# Substitutions in a minibinder for an Ignavibacterium START domain protein

The target is the coenzyme Q-binding protein COQ10 START domain-containing protein from Ignavibacterium.

Target sequence: MPKIIASDSVELNYSLEKVWSVISDFQSYKFWWPKIVKLQIIQADKQIIGTILKASPLGGKSFSIRVVEIFPLKEIKLEYFDGLYRGFGHWKVENKNDSTILIYVVNLEIVDSLTKGISYLVPVSKIHSMIFRKIFTNLGIYLKENG

Starting binder sequence: QRRTLRQIRQLVKKMETENPPPASAKYDRMAKRLMKLLAKLKRKKKKLYRRLAKKFGGPAAAALLN

Structure prediction before any mutation:
């Protein structure tokens, strides 16, 4: 069964609280998430658990992401469902001196049969990590401009 | 189809080798091109599936593509 398994990280020269305030504010994502993957909030909750986001690479077939667990200033656990992928993702933050290490980890089954076939032909986990490096760079720019 | 696949593989290799800064316009152009090539490949595969499904039925079409 083809999967996407990736772990990507970046060191951000900002406090853990500052980084956390942005990654846990899903309304902010429209300002820094790369446009090549359309992202929109489908369902928002005041407590953020139960928030649902919908992602659509190049406006094509989509997948949904639900916020399922939050450990404040440590981790956000996400469930992927309803579309291209099924599985889990994790935002994690760790202190490093005056900086923050931001980590995103995924373990996803590719459930869409067309995407599954393509996954045997192209390096999908590498492509996922390339997209996440852009995500991290955009976040760093956003933090600098709003810091 | 083979050309598109070759272009995708070559572009991934080029991004790894040149390692442009993710904040750069070059990275943006390469990432955007990569996503468009993937969408093109998916459209070509989807069109083939539709033709096979119309001719042979859905289960047979899925088997031929997988």
């Amino acid at each position: 069964m083809p999967k996407i398994i990736a772990s990507d990280s970046v060191e951000l020269n900002y406090s853990l609280e500052k980084v956390w305030s942005v990654i846990s504010d899903f309304q902010s994502y429209k300002f820094w998430w790369p446009k090549i993957v359309k992202l929109q909030i489908i369902q928002a909750d005041k407590q953020i658990i139960g928030t649902i986001l919908k992602a659509s690479p190049l406006g094509g077939k989509s997948f949904s992401i639900r916020v399922v667990e939050i450990f404040p200033l440590k981790e956000i656990k996400l469930e992927y469902f309803d579309g291209l992928y099924r599985g889990f993702g994790h935002w994690k933050v760790e202190n490093k001196n005056d900086s923050t290490i931001l980590i995103y980890v995924v373990n996803l089954e590719i459930v869409d049969s067309l995407t599954k076939g393509i996954s045997y032909l192209v390096p999908v986990s590498k492509i996922h990590s390339m997209i996440f490096r852009k995500i991290f760079t955009n976040l760093g720019i956003y933090l600098k401009e709003n810091g | 189809q083979r050309r598109t696949l070759r272009q995708i593989r070559q572009l991934v290799k080029k991004m790894e080798t040149e390692n442009p800064p993710p904040a750069s316009a070059k990275y943006d152009r390469m990432a955007k091109r990569l996503m468009k090539l993937l969408a093109k490949l998916k459209r070509k595969k989807k069109k083939l599936y539709r033709r096979l499904a119309k001719k042979f039925g859905g289960p047979a079409a899925a088997a031929l593509l997988n």

All structures and binding outcomes here are computed predictions, not laboratory measurements.

## Leucine in place of Tyr27

In the binder's second helix, Tyr27 hydrogen-bonds to the backbone of target Met130 and rests against target Lys134. With leucine here, interaction is predicted to be disfavoured relative to the starting sequence, which remains the working design. No reliable bound structure emerges, so the cause is uncertain.

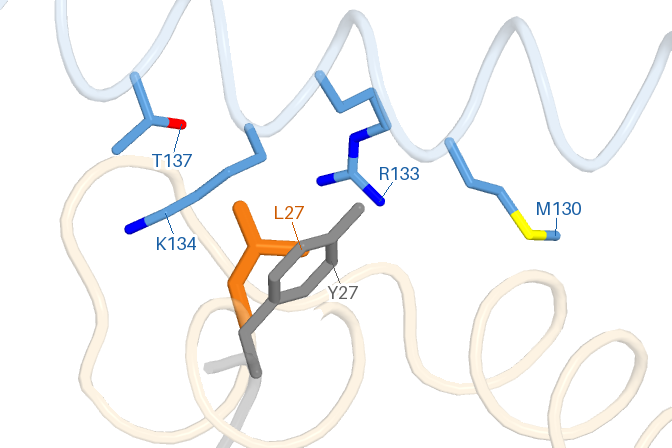
Leucine in place of Tyr27 near target Met130 and Lys134, with the old side chain gray, the new one orange and target residues blue. Only one of the repeated predictions is pictured each time, with dashes for its possible hydrogen bonds; the discussion ignores those that don't recur across predictions.

## Valine in place of Tyr27

This candidate puts a smaller, branched residue in the same position, beside target Met130 and Lys134. We would expect binding on par with the working design, which is retained. Valine meets target Arg133 and Lys134, and binder Met15 and Asn19 engage Arg133 too, while binder Pro22 loses contacts. These shifts may offset one another, and tyrosine's hydrogen bond appears replaceable.

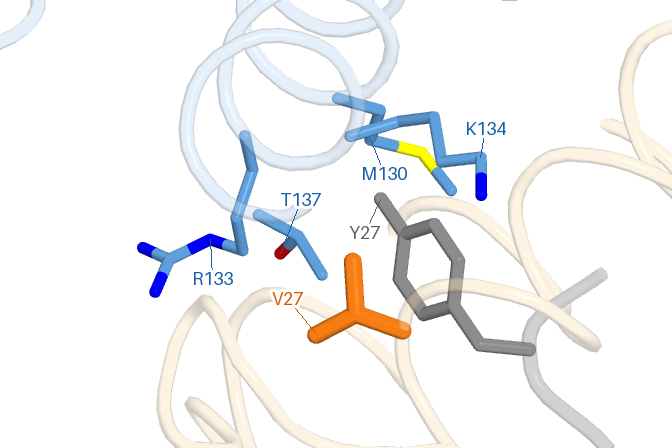
Valine in place of Tyr27, with target Met130, Arg133 and Lys134.

## Phenylalanine in place of Leu34, alanine in place of Leu41

Binder Leu34 lies against target Ile127, and binder Leu41 against target Ile118. Once both are replaced, the binder is predicted to hold the target more loosely. Its placement is uncertain. Crowding by the ring or lost packing at alanine could each be responsible.

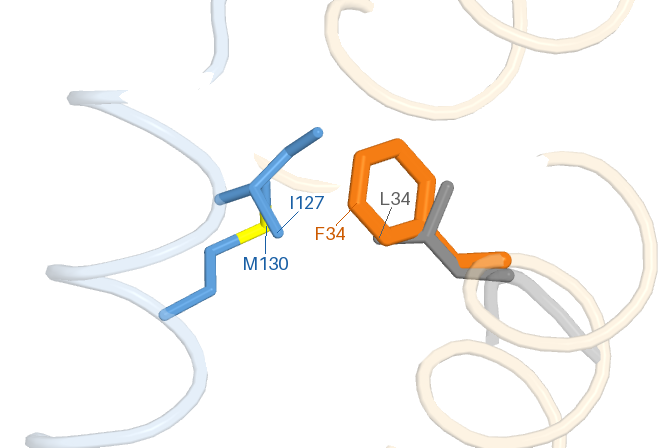
Phenylalanine in place of Leu34, with target Ile127 and Met130.

## Glutamate in place of Leu34

Here an acidic side chain replaces the leucine touching target Ile127. The candidate is predicted to bind far worse. No dependable complex is obtained, but a likely reason is the cost of stripping water from a carboxylate against a hydrophobic surface.

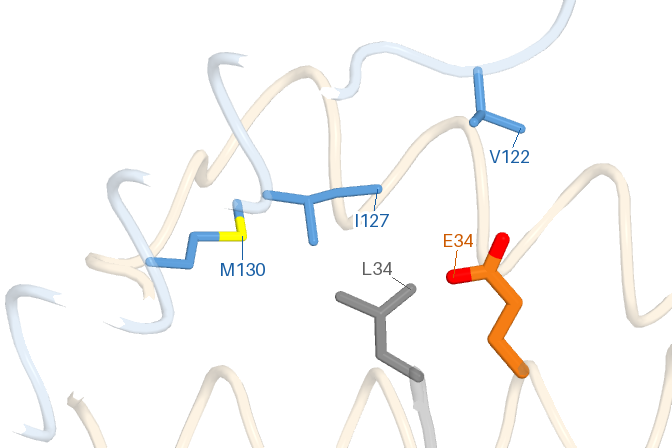
Glutamate in place of Leu34, overlaid on the working design's pose near target Val122, Ile127 and Met130.

## Arginine in place of Ala23

Ala23, in the binder's loop, only grazes target Lys134 and Thr137. Should the binder carry arginine here, its predicted affinity falls. The bound arrangement is unresolved, though a long, positively charged side chain may be repelled by target Lys134.

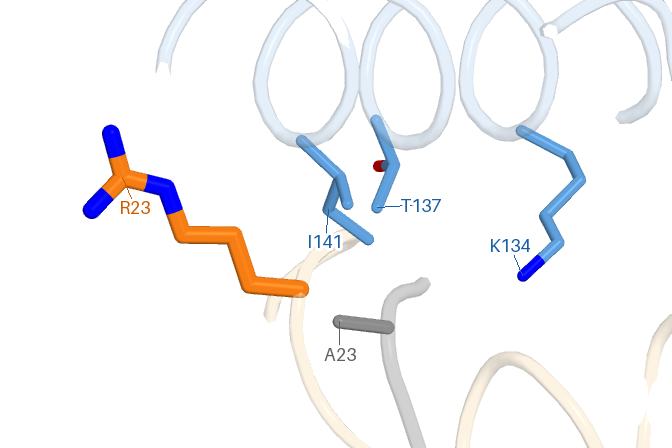
Arginine in place of Ala23, with target Lys134, Thr137 and Ile141.

## Histidine in place of Met15

Met15, in the binder's first helix, leans on target Met130. With histidine, the modelled interaction is disfavoured. There is no trustworthy structure to inspect, but a rigid, polar ring plausibly makes a poorer partner for the target's nonpolar methionine.

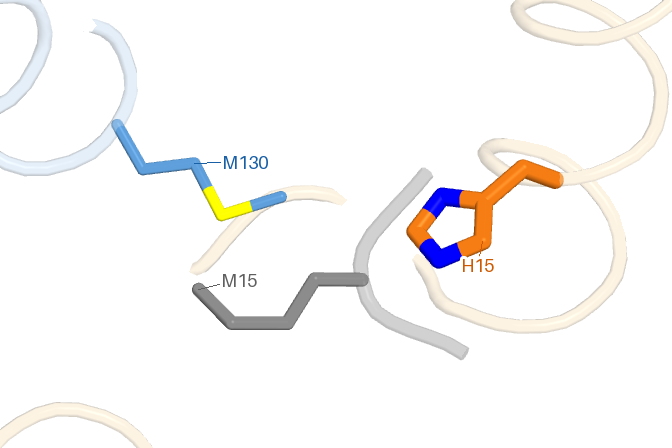
Histidine in place of Met15, overlaid on the working design's pose beside target Met130.

## Leucine in place of Lys45

Lys45, in the binder's second helix, touches target Leu114. For the leucine candidate, we would expect stronger binding, and it becomes the working design. Leu45 settles against target Ile118, while farther away binder Asn19 gains a hydrogen bond to target Arg133. This nonpolar face of the target helix probably suits a hydrocarbon side chain better than a charged one.

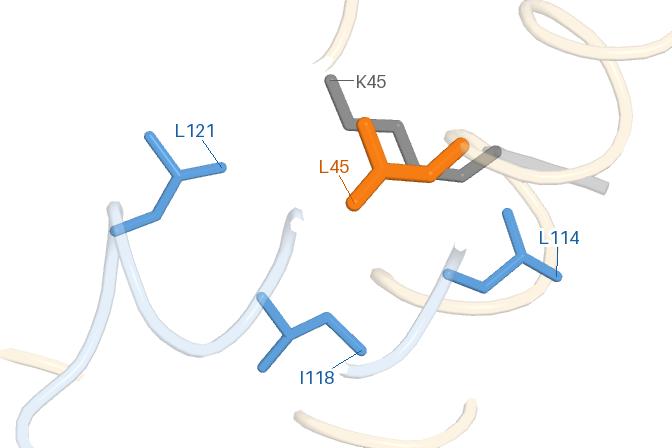
Leucine in place of Lys45, with target Leu114, Ile118 and Leu121.

## Threonine in place of Tyr27, lysine in place of Leu38

Binder Tyr27 contacts target Met130 and Lys134, and binder Leu38 covers target Ile127. Once both substitutions are made, predicted binding is much looser. The candidate cannot be placed with confidence. A charge beside the target's isoleucine is a plausible cause, although threonine may contribute.

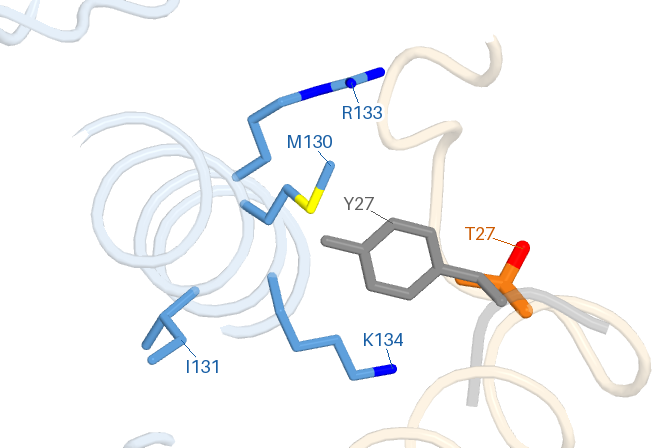
Threonine in place of Tyr27, overlaid on the working design's pose near target Met130, Arg133 and Lys134.

## Leucine in place of Ala31

Ala31, in the binder's second helix, has no consistent contact with the target. The leucine candidate is predicted to bind far better and becomes the working design, keeping Leu45. Leu31 reaches target Ile36, Met130, Ile131 and Lys134, and binder Lys42 gains a hydrogen bond to target Thr115. Leucine appears to fill a largely hydrophobic hollow between a target loop and helix that alanine leaves empty.

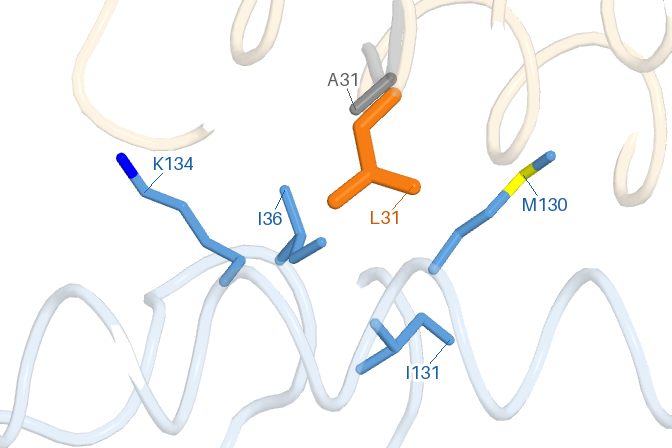
Leucine in place of Ala31, with target Ile36, Met130, Ile131 and Lys134.

## Arginine in place of Ile8, asparagine in place of Asp28

Binder Ile8 sits against target Val122, while binder Asp28 forms a salt bridge with target Lys134. Should the binder carry both substitutions, its computed affinity falls steeply. No reliable pose results. The pair brings charge to a nonpolar contact and removes it from an ion pair, and either could account for the loss.

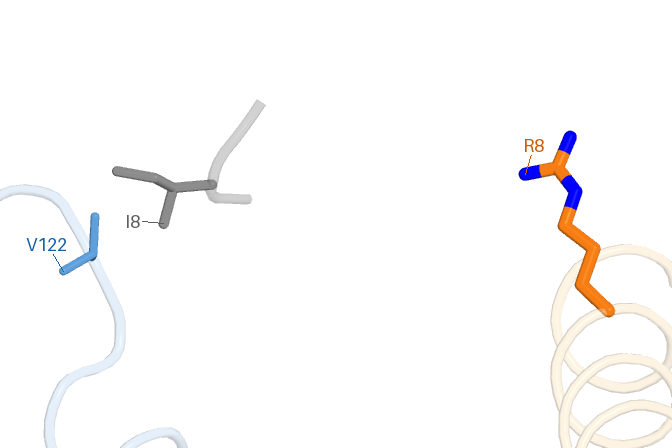
Arginine in place of Ile8, overlaid on the working design's pose beside target Val122.

## Glutamine in place of Glu16

Glu16, in the binder's first helix, lies along target Lys126 and forms a salt bridge with it. With glutamine, the predicted interaction is essentially unaffected, and the working design stands. Gln16 only brushes target Lys126 and Met130. The bridge seems to add little, perhaps because water competes well for both charges.

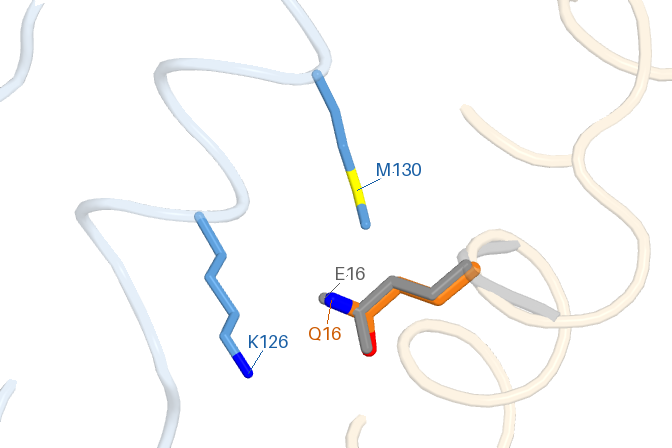
Glutamine in place of Glu16, with target Lys126 and Met130.

## Isoleucine in place of Met15

A branched hydrocarbon now replaces the methionine facing target Met130. We would expect binding to match the working design, which keeps Met15. Isoleucine preserves the contact. Taken with the histidine result, this suggests that nonpolar character matters more here than exact shape.

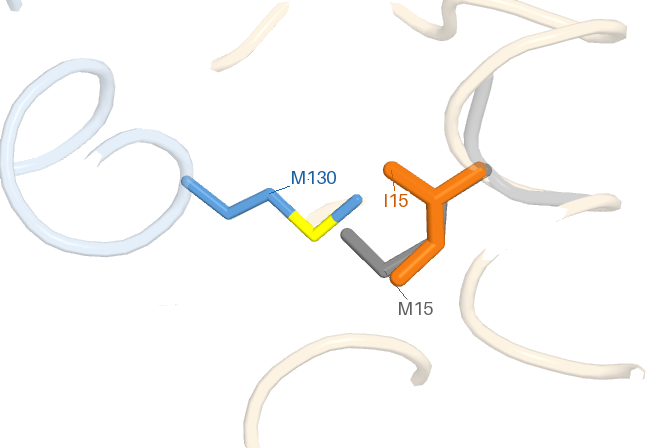
Isoleucine in place of Met15, with target Met130.

## Tryptophan in place of Leu31

Binder Leu31 nestles among target Ile36, Met130, Ile131 and Lys134. Once tryptophan is introduced, the binder is expected to bind much more loosely. The ring touches target Pro34, Ile36 and Lys134 but gives up Met130 and Ile131, and binder Lys42 loses its polar contacts. The indole is probably too bulky for the hollow that accommodates leucine.

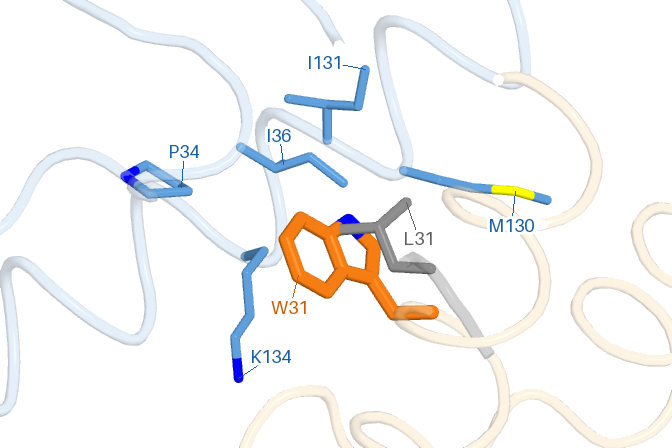
Tryptophan in place of Leu31, with target Pro34, Ile36, Met130, Ile131 and Lys134.

## Methionine in place of Ile8

Ile8, in the binder's first helix, contacts target Val122. The methionine candidate is predicted to bind about as well and is not carried forward. Met8 keeps that contact, while binder Leu45 and Tyr49 take over from Lys42 against target Leu114. The position seems to tolerate another nonpolar side chain of similar size.

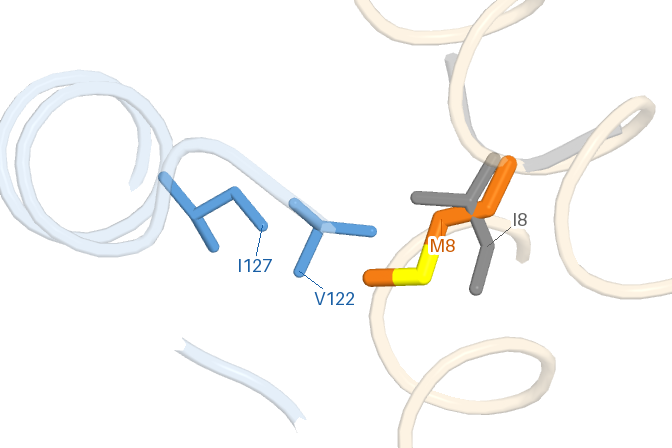
Methionine in place of Ile8, with target Val122 and Ile127.

## Glycine in place of Ala23, tyrosine in place of Lys42

Binder Ala23 skims target Lys134 and Thr137. Binder Lys42 has a salt bridge to the target's Asp112, a hydrogen bond to its Thr115 and contact with its Leu114. Under these substitutions, the modelled interaction is about the same, and neither is kept.

Tyr42 lies against target Lys61, Asp112, Leu114 and Ile118, hydrogen-bonding to the aspartate. Gly23 hardly meets the target, and binder Pro22 and Tyr27 lose contacts. Gains at one site may cancel losses at the other.

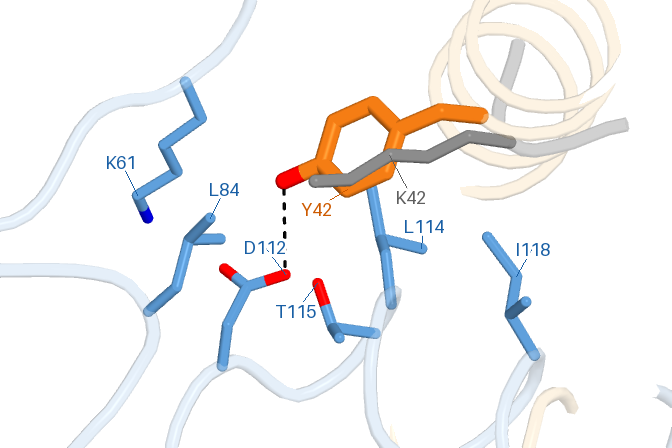
Tyrosine in place of Lys42, with target Lys61, Asp112, Leu114, Thr115 and Ile118.

## Tyrosine in place of Pro22, asparagine in place of Ala23

In the binder's loop, Pro22 rests on target Arg133 and Thr137, and its backbone hydrogen-bonds to target Lys134. Neighbouring Ala23 makes only glancing contact. Should the binder carry both substitutions, its expected affinity drops. Tyr22 retains only target Arg133, Asn23 scarcely reaches target Thr137, and binder Tyr27 leaves target Lys134. Proline's rigidity may hold the loop in position, but its role is not isolated.

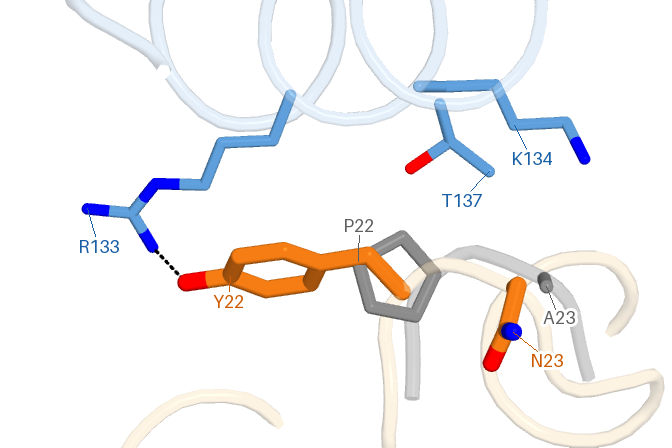
Tyrosine in place of Pro22 and asparagine in place of Ala23, with target Arg133, Lys134 and Thr137.

## Valine in place of Leu5, alanine in place of Lys42

Binder Leu5 touches target Leu121, and binder Lys42 engages target Asp112, Leu114 and Thr115. For this pair of smaller residues, we would expect stronger binding, and both enter the working design.

Val5 still meets target Leu121, whereas Ala42 only grazes target Leu114 and Ile118. Binder Leu45 now reaches target Gly117 and Leu121, and binder Tyr49 meets target Leu114. Closer nonpolar packing may outweigh the lost polar contacts, though neither substitution can be credited alone.

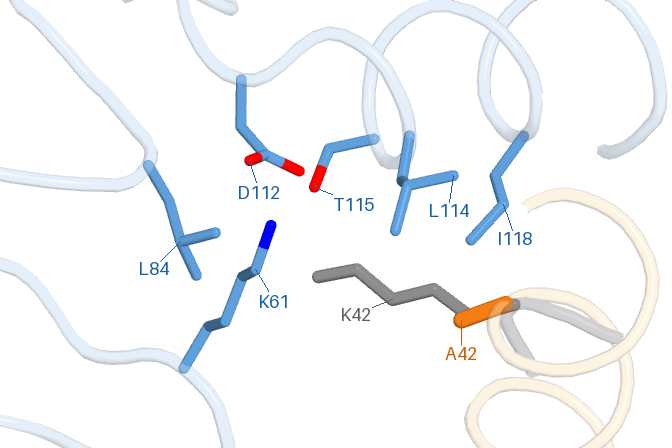
Alanine in place of Lys42, with target Asp112, Leu114, Thr115 and Ile118.

## Tryptophan in place of both Ile8 and Ala39

Binder Ile8 contacts target Val122, and binder Ala39 lies just within reach of target Leu58. With two tryptophans, interaction is predicted to be disfavoured. Trp8 spreads over target Val122, Pro123 and Ile127, and Trp39 meets target Leu58. However, binder Val12 loses target Pro123 and Ile127, and binder Leu31 loses target Lys134. One or both rings may displace better-fitting contacts.

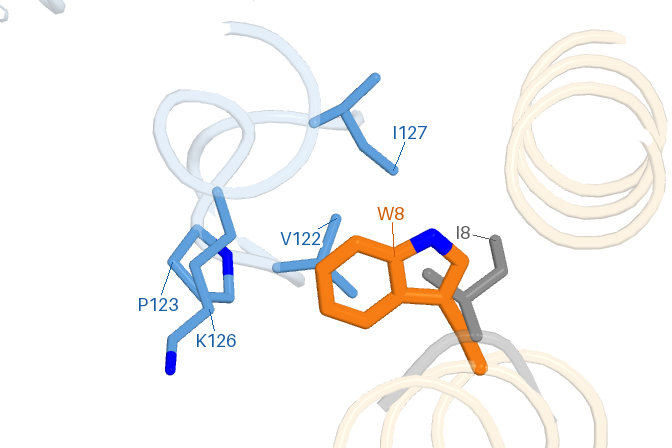
Tryptophan in place of Ile8, with target Val122, Pro123 and Ile127.

## Methionine in place of Tyr27, arginine in place of Leu38

Binder Tyr27 engages target Met130 and Lys134, and binder Leu38 lies on target Ile127. Once both are replaced, modelled binding is looser, so the working design is unchanged. Met27 only brushes target Arg133, and Arg38 makes scant contact with target Tyr85, Ile118 and Ile127. Lost packing at either site could explain the result.

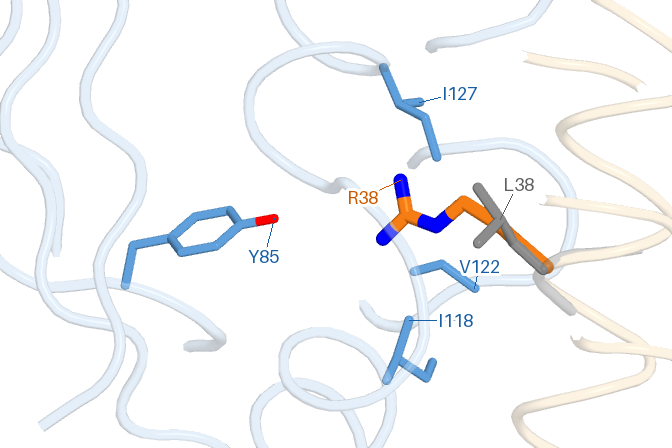
Arginine in place of Leu38, with target Tyr85, Ile118 and Ile127.

## The resulting design

The best design overall has valine in place of Leu5, leucine in place of Ala31, alanine in place of Lys42 and leucine in place of Lys45. It is predicted to bind far better than the starting sequence, with a confidently modelled interface.

Final binder sequence: QRRTVRQIRQLVKKMETENPPPASAKYDRMLKRLMKLLAKLARKLKKLYRRLAKKFGGPAAAALLN

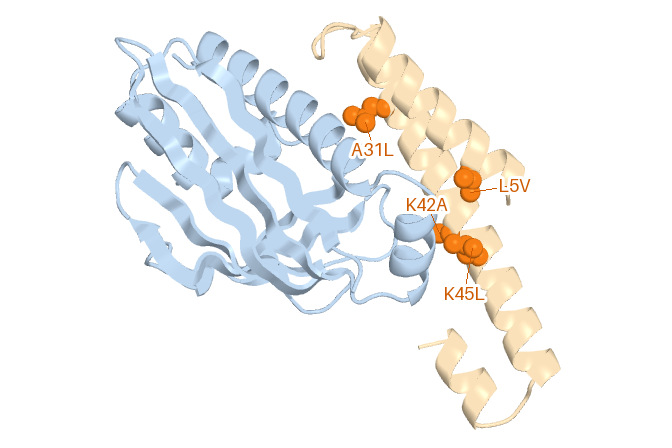
The whole final complex, with the target pale blue, the binder pale orange and side chains that differ from the start as orange spheres.

## What this target wants from a binder

The predictions favour medium-sized nonpolar side chains along the target's surface from Leu114 to Ile131. The clearest preference is at binder position 31, where leucine does far better than either alanine or tryptophan. Leucine is also favoured over lysine at 45. Binder Leu34, Met35, Leu38 and Leu41 continue this hydrophobic face, joined by Val5, Ile8, Val12 and Met15 on the first helix. Methionine is tolerated at 8, and isoleucine at 15.

Polar contacts appear more negotiable, since the salt bridges from binder positions 16 and 42 can be given up. Near target Lys134, the predictions support tyrosine or valine at binder position 27 and a small residue at 23. They also support keeping binder Pro22 and Asp28, although that evidence comes only from paired substitutions.

The predictions weigh against charged or polar side chains on the hydrophobic face, directly at binder positions 15 and 34 and tentatively at 8 and 38. They also discourage large rings that gain contacts at the expense of existing packing.